User: The target is a bacterial HicB-like antitoxin domain-containing protein, with this sequence: MKGELTAVIEPAPEGGFWAICLEIPGANGQGESMEEARKDLLAAIELLLEDREADICRGLPPEAVRMPLQIG
The starting minibinder is: SSEGENEIFEVKAKRRGNRLTIIVRRVKDGRILLVIPFVLREPLPPKTITVKGKDLEKTVEEIFRQQRFKFPEHIREQIREIIRSQ

Predicted complex (target, then binder):
Amino acid sequence: MKGELTAVIEPAPEGGFWAICLEIPGANGQGESMEEARKDLLAAIELLLEDREADICRGLPPEAVRMPLQIG
Amino acid sequence: SSEGENEIFEVKAKRRGNRLTIIVRRVKDGRILLVIPFVLREPLPPKTITVKGKDLEKTVEEIFRQQRFKFPEHIREQIREIIRSQ
């Protein structure tokens, strides 16, 4: 189940922190605090996921119906 | 693979306040594959360039160098996986 994602946050040698998401390759965050890096990462994740949704929807026929699914 | 090294990517460096965000997009379908925000340290005008996959790592690394920012190993690995997976 994917109700939450995993951030891995590490200090950078030049100061501050880097954050990555184990489940979404290519999303990164950076900040002077771990919380700032986590927020940056979340924004990057949202961008990547919105982009992926747009790509899928671009290929849908006009009669396609989109319905939300709720997972446990 | 050699196909990923010849794939075309757009590298956009976008300023937002005191932050610089690098966005790497695959040109053939427009898909964003890499998003790297970090603090802006040097004046750098926004720029967008198109590169082949074999040049992607060097291109991003140069942006980090110009910003006096150490190029993170995890970014290098993300770029290499992007190329490998094309």

Reply: Every structure and binding effect discussed here is computed, not measured.

User: The first step puts threonine in place of the binder's loop residue Asp29 and alanine in place of Arg31 on its third strand. They lie near like charges, target Asp55 and Arg52 respectively, and Arg31 also rests against Arg52. Tell me what this does to predicted affinity.

Reply: It leaves it about unchanged, so the starting design remains the incumbent. Thr29 grazes target Asp55, and Ala31 grazes target Asp51. These peripheral repulsions apparently cost little.

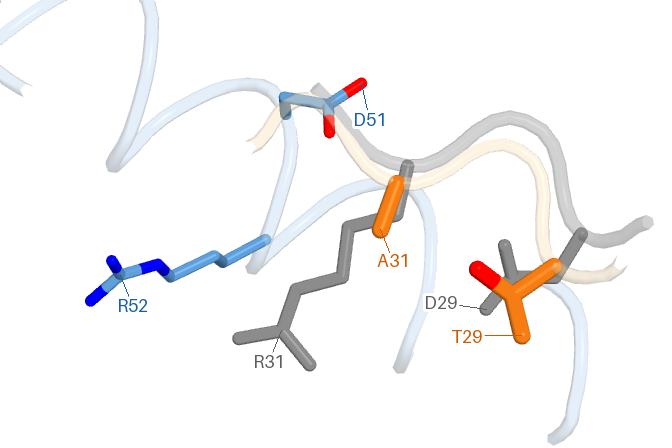
Replacements at binder Asp29 and Arg31 near target Asp51 and Arg52, with old side chains gray, new ones orange and target residues blue. Each close-up shows one of several predicted models, with close polar atoms joined by dashes; some don't hold up in repeat predictions, and the text doesn't count them.

User: Next come histidine in place of Arg19, on the second strand, and glutamine in place of Leu34, on the third. Arg19 hydrogen-bonds to target Gln30 and forms salt bridges with Glu36 and Asp40; Leu34 lies against target Gly26. My colleague expects poorer binding. Is that so?

Reply: Yes, the prediction is far poorer, and no reliable pose emerges. Histidine, short and mostly neutral, probably cannot serve both acids, though the polar Gln34 may also hurt.

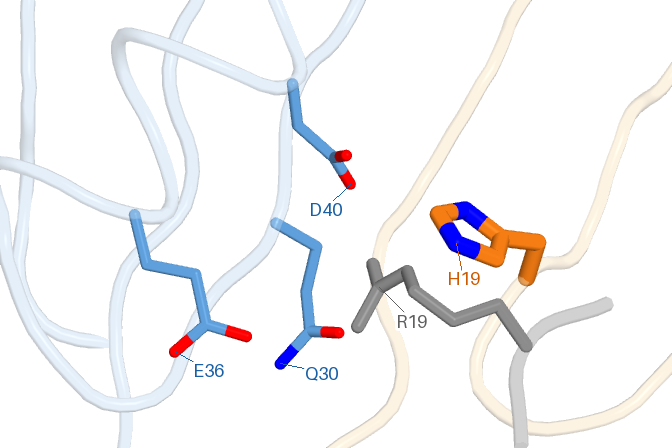
Histidine in place of binder Arg19, overlaid on the earlier pose, with target Gln30, Glu36 and Asp40.

User: Take isoleucine in place of third-strand Leu33, which brushes target Pro25, Gly26 and Leu48, and glutamate in place of loop Arg41, which brushes target Glu14. Would this variant be predicted to bind less well than the incumbent?

Reply: Yes, much less well. Its placement becomes uncertain, which such faint contacts do not explain.

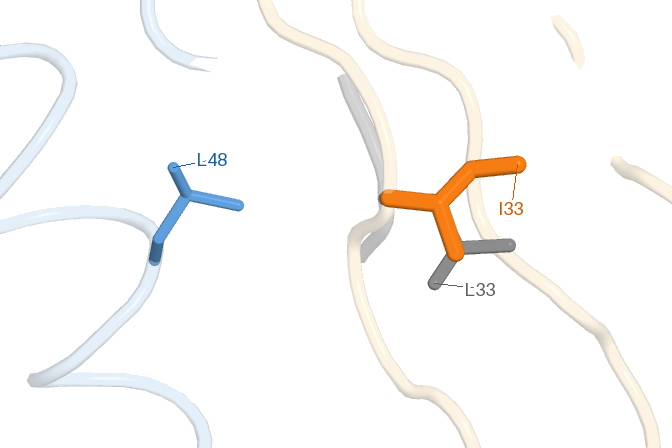
Isoleucine in place of binder Leu33, beside target Leu48.

User: Good or bad for predicted binding: proline in place of loop Phe69 and valine in place of second-helix Ile75? Phe69 rests on target Glu14, Trp18 and Gln30, and Ile75 on target Asn28.

Reply: Very bad. Pro69 makes no lasting contact, Val75 shifts to target Trp18, and binder Arg19 loses a hydrogen bond to target Gln30. Losing the reach of position 69 is a plausible cause.

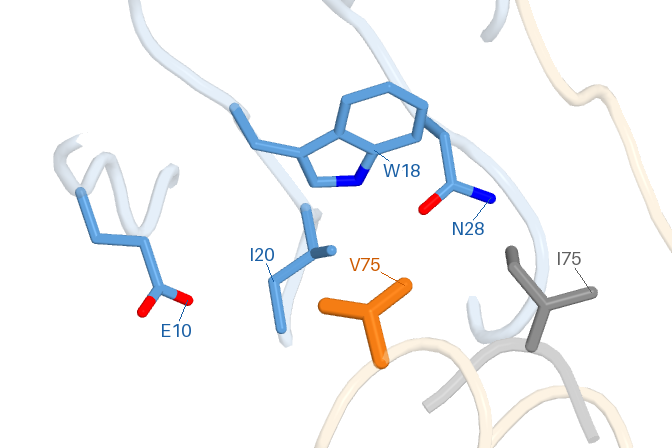
Valine in place of binder Ile75, the old binder overlaid on the new pose, with target Trp18, Ile20 and Asn28.

User: Would lysine in place of Arg41, with tryptophan in place of first-helix Phe64, be a predicted gain or loss? The arginine skims target Glu14, and the phenylalanine meets target Trp18.

Reply: A large loss, with no dependable pose. Lysine preserves the charge, so I suspect the bulkier ring crowds Trp18 or the binder's own core.

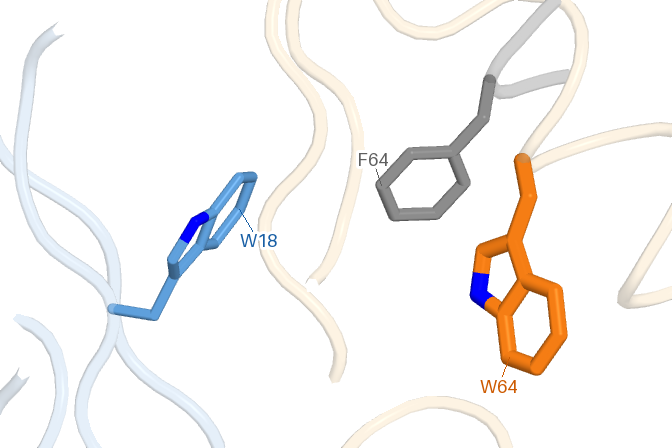
Tryptophan in place of binder Phe64, beside target Trp18.

User: Tell me what histidine in place of both Arg19 and Phe69 does to computed affinity. Arg19 pairs with target Glu36 and Asp40, Phe69 covers target Glu14 and Trp18, and both touch Gln30.

Reply: It lowers it sharply, leaving the pose unresolved. Both His19 variants fare alike, suggesting that the acidic patch needs a long cation, although each includes a second replacement.

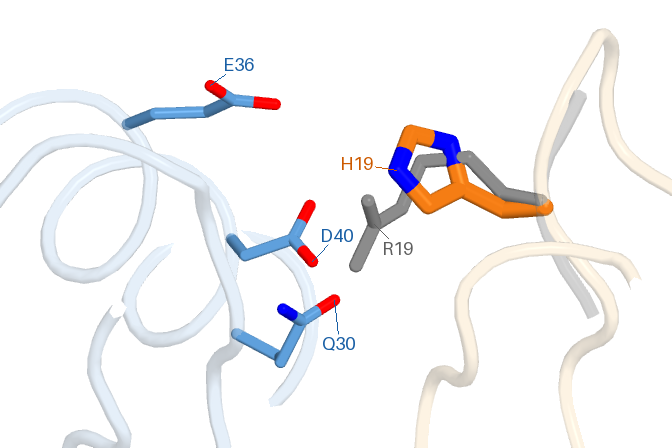
Histidine in place of binder Arg19, superimposed on the earlier pose, near target Gln30, Glu36 and Asp40.

User: Now phenylalanine in place of second-strand Arg25, the salt-bridge partner of target Asp51, and glutamine in place of Leu34, beside target Gly26. Is my colleague right to expect weaker binding?

Reply: Yes, it is predicted to be far weaker, without a trustworthy pose. Phenylalanine cannot pair with an acid, but Gln34 has now accompanied two large losses, so the nonpolar contact with Gly26 may matter more.

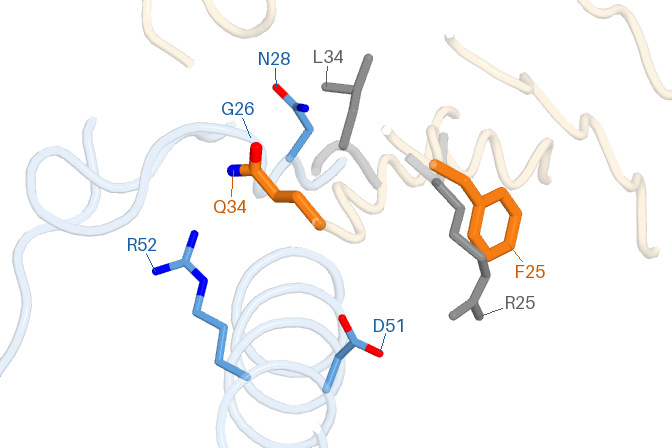
Replacements at binder Arg25 and Leu34, overlaid on the earlier pose, with target Gly26, Asn28, Asp51 and Arg52.

User: Consider glutamate in place of Arg31, next to target Arg52, and asparagine in place of second-helix Gln78, which hydrogen-bonds to target Asn28. Would modelled binding be poorer?

Reply: Yes, far poorer. Glu31 merely trades one like-charge neighbor for another, target Asp55. The shorter Asn78 bonds to the backbone of target Gly26 instead of Asn28. Either could be responsible.

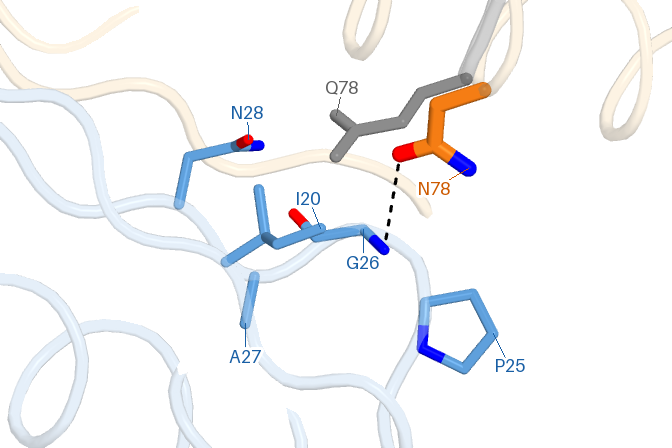
Asparagine in place of binder Gln78, with target Gly26, Ala27 and Asn28.

User: Good or bad in the predictions: histidine in place of Ile32 and tyrosine in place of Leu34? Third-strand Ile32 lies against target Leu47, Leu48 and Asp51, bonding to the last through its backbone; Leu34 touches target Gly26.

Reply: Very bad, and the model cannot settle on a pose. Two rigid, polar rings may fit poorly where aliphatic side chains lay.

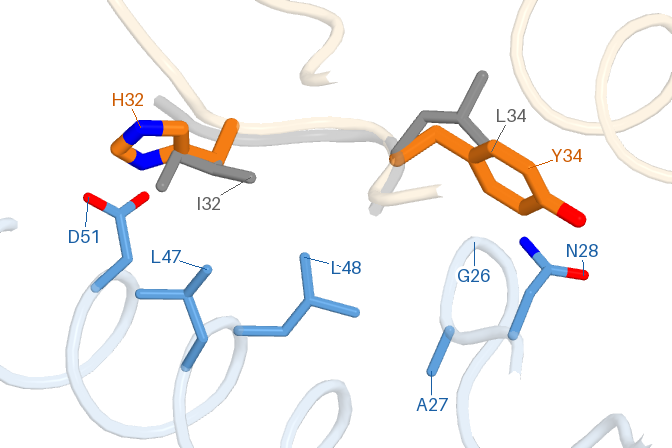
Replacements at binder Ile32 and Leu34, laid over the earlier pose, with target Gly26, Leu47, Leu48 and Asp51.

User: On the third strand, Pro37 contacts target Asn28, Gly29 and Asp40, and Phe38 contacts Gln30. Would leucine in place of Pro37 and histidine in place of Phe38 be a computed gain or loss?

Reply: A large loss. Leu37 forms backbone hydrogen bonds with target Asn28 and Gln30 and meets Asp40, Ala43 and Ala44, while His38 touches Trp18 and Gln30. However, binder Val35 loses a bond to Asn28, and binder Ile32 leaves target Leu47. Leucine's bulk may displace the strand, or histidine may be too polar.

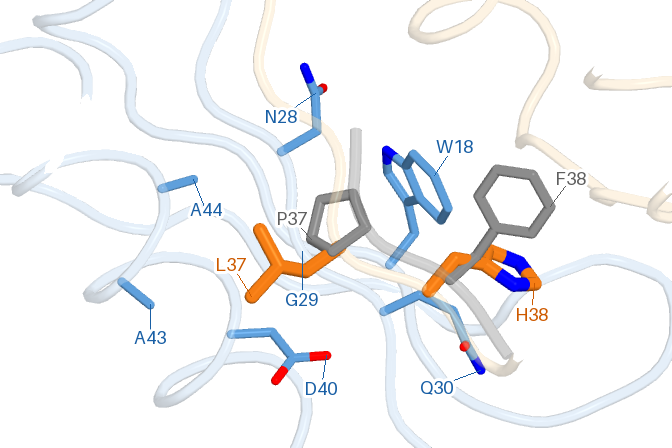
Replacements at binder Pro37 and Phe38, with target Trp18, Asn28, Gln30, Asp40 and Ala44.

User: Tell me how predicted affinity responds to asparagine in place of Pro37, over target Asn28, Gly29 and Asp40, and leucine in place of second-helix His74. The histidine touches target Trp18 and Ile20 and hydrogen-bonds to Asn28.

Reply: It drops. Asn37 pairs with the target backbone at Asn28 and Gln30 and bonds to that of Asp40. Leu74 meets target Glu10 and Trp18 but cannot bond to Asn28, and binder Arg19 loses its bonds to Gln30. The missing histidine bond, or a polar group at 37, may outweigh the pairing.

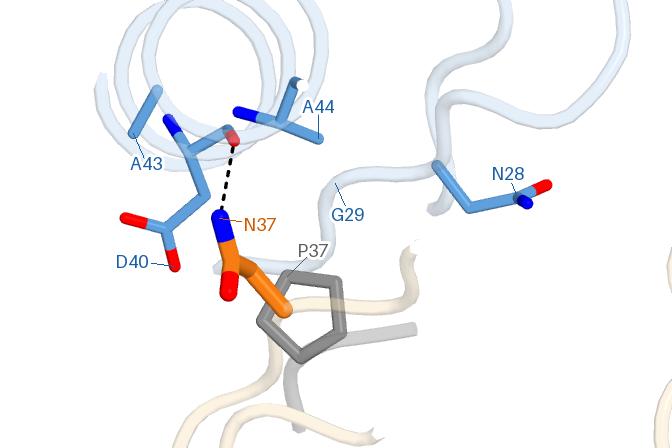
Asparagine in place of binder Pro37, with target Asn28, Gly29, Asp40 and Ala44.

User: My colleague expects poorer binding with arginine in place of Ile32, which lies on target Leu47, Leu48 and Asp51, and asparagine in place of Gln78, the partner of target Asn28. Do you agree?

Reply: Yes, the prediction is much worse. Arg32 forms salt bridges with target Glu50 and Asp51, while binder Arg25 loses its own. Asn78 only grazes target Gly26 and Asn28. Both Asn78 variants lose the Asn28 bond, making that a likely culprit.

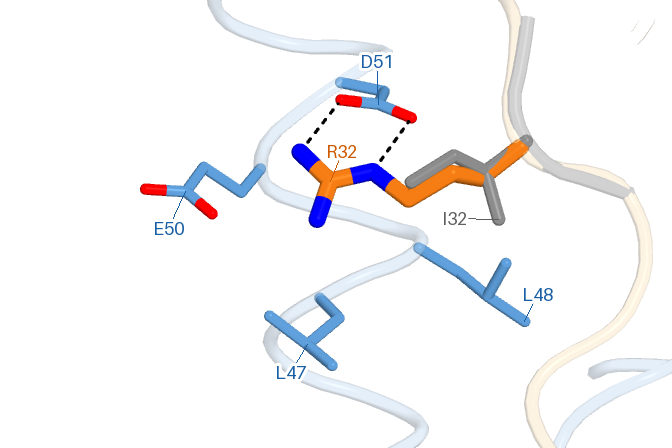
Arginine in place of binder Ile32, with target Leu47, Leu48, Glu50 and Asp51.

User: Try valine in place of Pro37, against target Asn28, Gly29 and Asp40, and arginine in place of Phe69, against target Glu14, Trp18 and Gln30. Would it be predicted to bind less well?

Reply: No, better, and it becomes the incumbent. Val37 pairs with the target backbone at Asn28 and Gln30 and nestles against Asp40 and Ala44. Arg69 hydrogen-bonds to target Gln30 as binder Arg19 lets go of it. Valine supplies the backbone NH that proline lacks. So did leucine and asparagine, so its compact, strand-favoring shape may matter, though Arg69 could share the credit.

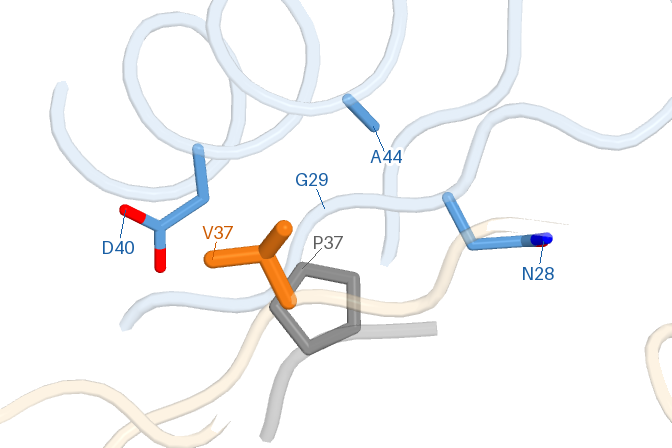
Valine in place of binder Pro37, with target Asn28, Gly29, Asp40 and Ala44.

User: Good or bad for modelled binding: methionine in place of Phe38, now on target Trp18 and Gln30, and proline in place of loop Lys70, which skims target Glu14?

Reply: Good, and both replacements join the incumbent. Met38 keeps the same partners, Pro70 rests on Glu14, and binder Arg69 gains a salt bridge with that glutamate. Proline may steady the loop, or flexible methionine may leave the arginine more room.

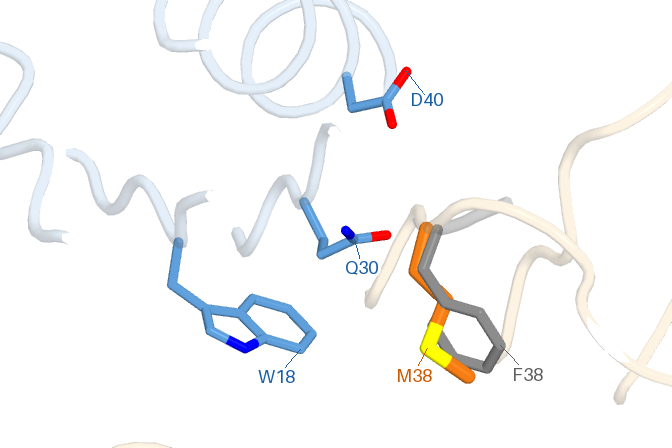
Methionine in place of binder Phe38, with target Trp18, Gln30 and Asp40.

User: Would leucine in place of third-strand Ile36 and tyrosine in place of Val37 be a predicted gain or loss? Ile36 touches target Trp18 and Asn28; Val37 pairs with the target strand and touches Asp40 and Ala44.

Reply: A loss. Tyr37 keeps the pairing but moves from Ala44 to Ala43, and binder Leu36 and Ile75 both lose target Trp18. The large ring or the altered branching probably loosens the fit.

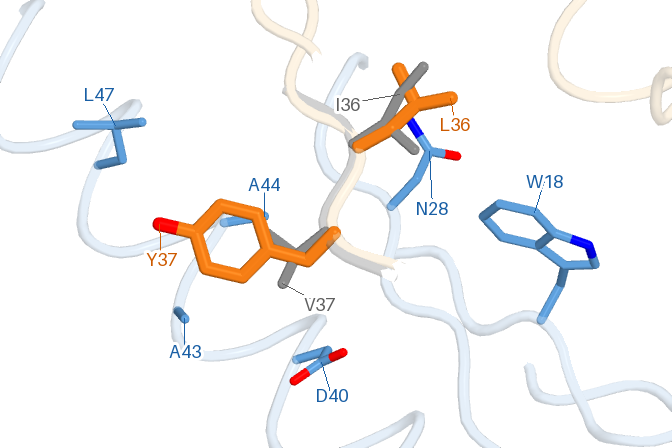
Replacements at binder Ile36 and Val37, with target Trp18, Asn28, Asp40, Ala43 and Ala44.

User: Tell me the computed effect of valine in place of Arg69, which bonds to target Glu14 and Gln30, and glutamine in place of Ile75, which lies on target Trp18 and Asn28.

Reply: Affinity falls. Val69 has no persistent contact, Gln75 hardly reaches either residue, and binder Met38 leaves Trp18. Valine seems too short, and glutamine too polar to cover the ring.

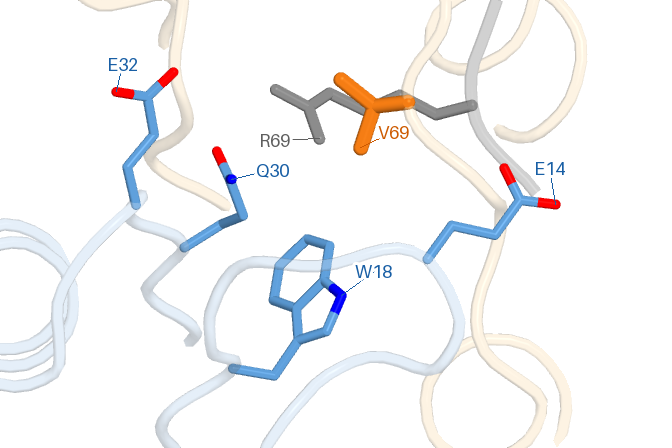
Valine in place of binder Arg69, with target Glu14, Trp18, Gln30 and Glu32.

User: Third-strand Val35 pairs with the target backbone at Gly26 and Asn28 and contacts Ala44, Leu47 and Leu48; Phe64 meets target Trp18. My colleague expects alanine in place of Val35, with tyrosine in place of Phe64, to weaken binding. Is that true?

Reply: Yes, according to the prediction. Ala35 keeps the pairing but misses Leu47. Tyr64 comes away from Trp18, as do binder Ile36, Met38 and Ile75. Thinner hydrophobic contact at both sites is the likely cost.

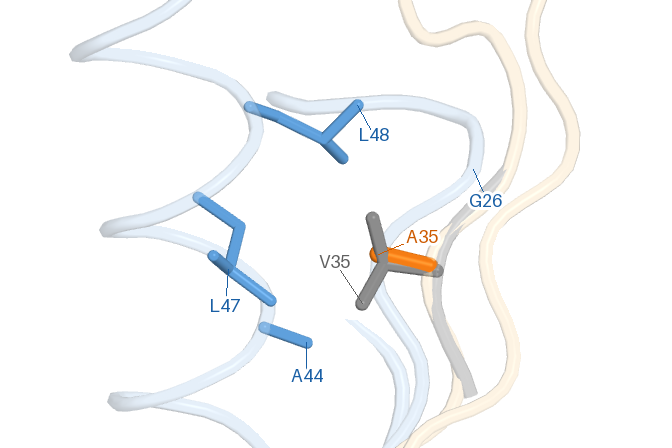
Alanine in place of binder Val35, with target Gly26, Ala44, Leu47 and Leu48.

User: Take serine in place of second-strand Thr21, which brushes target Leu47, and arginine in place of Ile32, now against target Leu48 and Asp51. Would predicted binding be poorer?

Reply: No, about the same, and the incumbent stays. Ser21 still brushes Leu47. Arg32 keeps isoleucine's neighbors, bonds to the Leu47 backbone and pairs with target Glu50, while binder Arg25 loses Asp51. This looks like an even trade, and points further toward Asn78 in the earlier Arg32 variant.

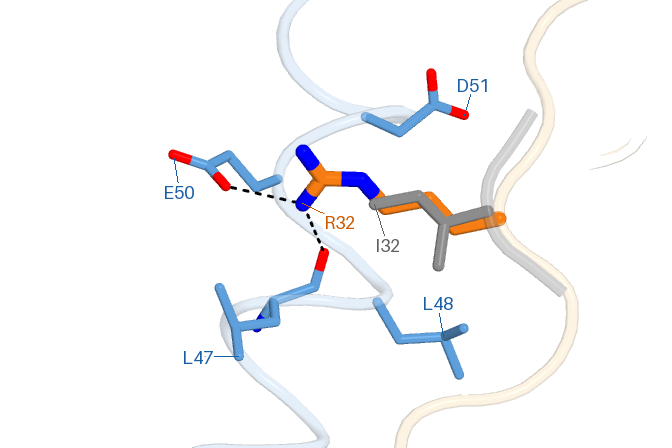
Arginine in place of binder Ile32, beside target Leu47, Leu48, Glu50 and Asp51.

User: Good or bad for computed binding: alanine in place of Met38, on target Trp18 and Gln30, and tyrosine in place of Arg69, bonded to target Glu14 and Gln30?

Reply: Neither, so the incumbent stands. Ala38 touches only Gln30, while Tyr69 rests on it and hydrogen-bonds to it. Reaching Gln30 may matter more than the salt bridge.

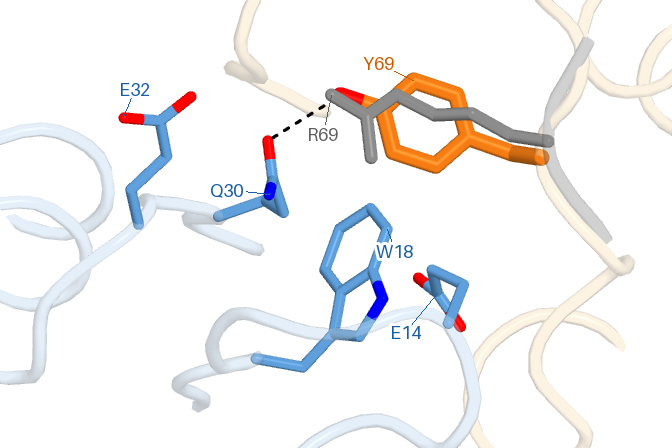
Tyrosine in place of binder Arg69, with target Glu14, Trp18, Gln30 and Glu32.

User: Which design is best overall?

Reply: The one carrying Val37, Met38, Arg69 and Pro70. It has a confidently modelled interface and is predicted to bind far better than the start: SSEGENEIFEVKAKRRGNRLTIIVRRVKDGRILLVIVMVLREPLPPKTITVKGKDLEKTVEEIFRQQRRPFPEHIREQIREIIRSQ

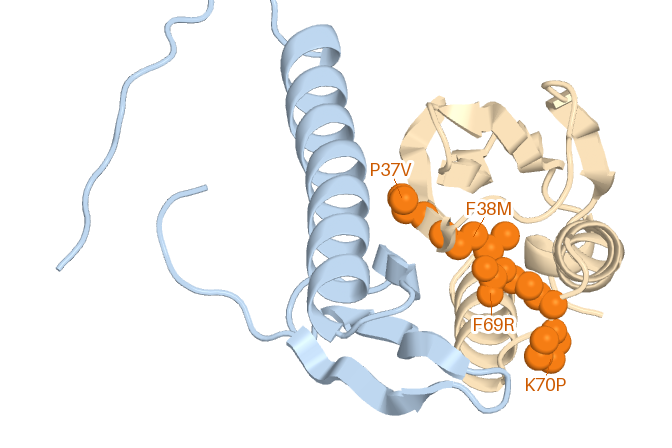
The final complex, target pale blue and binder pale orange, with side chains that differ from the start as orange spheres.

User: What does this target want from a binder?

Reply: The predictions favor a strand paired with target Gly26, Asn28 and Gln30, with valines at binder positions 35 and 37 facing the target helix and Leu34 beside Gly26. They favor nonpolar cover for target Trp18 from binder Ile36, Phe64 and Ile75, and hydrogen bonds to Asn28 from binder His74 and Gln78. Binder Arg19 suits the target's Glu36 and Asp40, while position 69 suits a long hydrogen-bonding side chain that reaches Gln30, helped perhaps by Pro70.

Binder positions 29 and 21 look tolerant, as do 31 to alanine, 32 to arginine and 38 to alanine. Since all replacements come in pairs, individual effects remain inferences, but the predictions disfavor histidine at 19, polar groups at 34, larger rings at 64, proline or bulk at 37, and shorter side chains at 35, 69 and 78.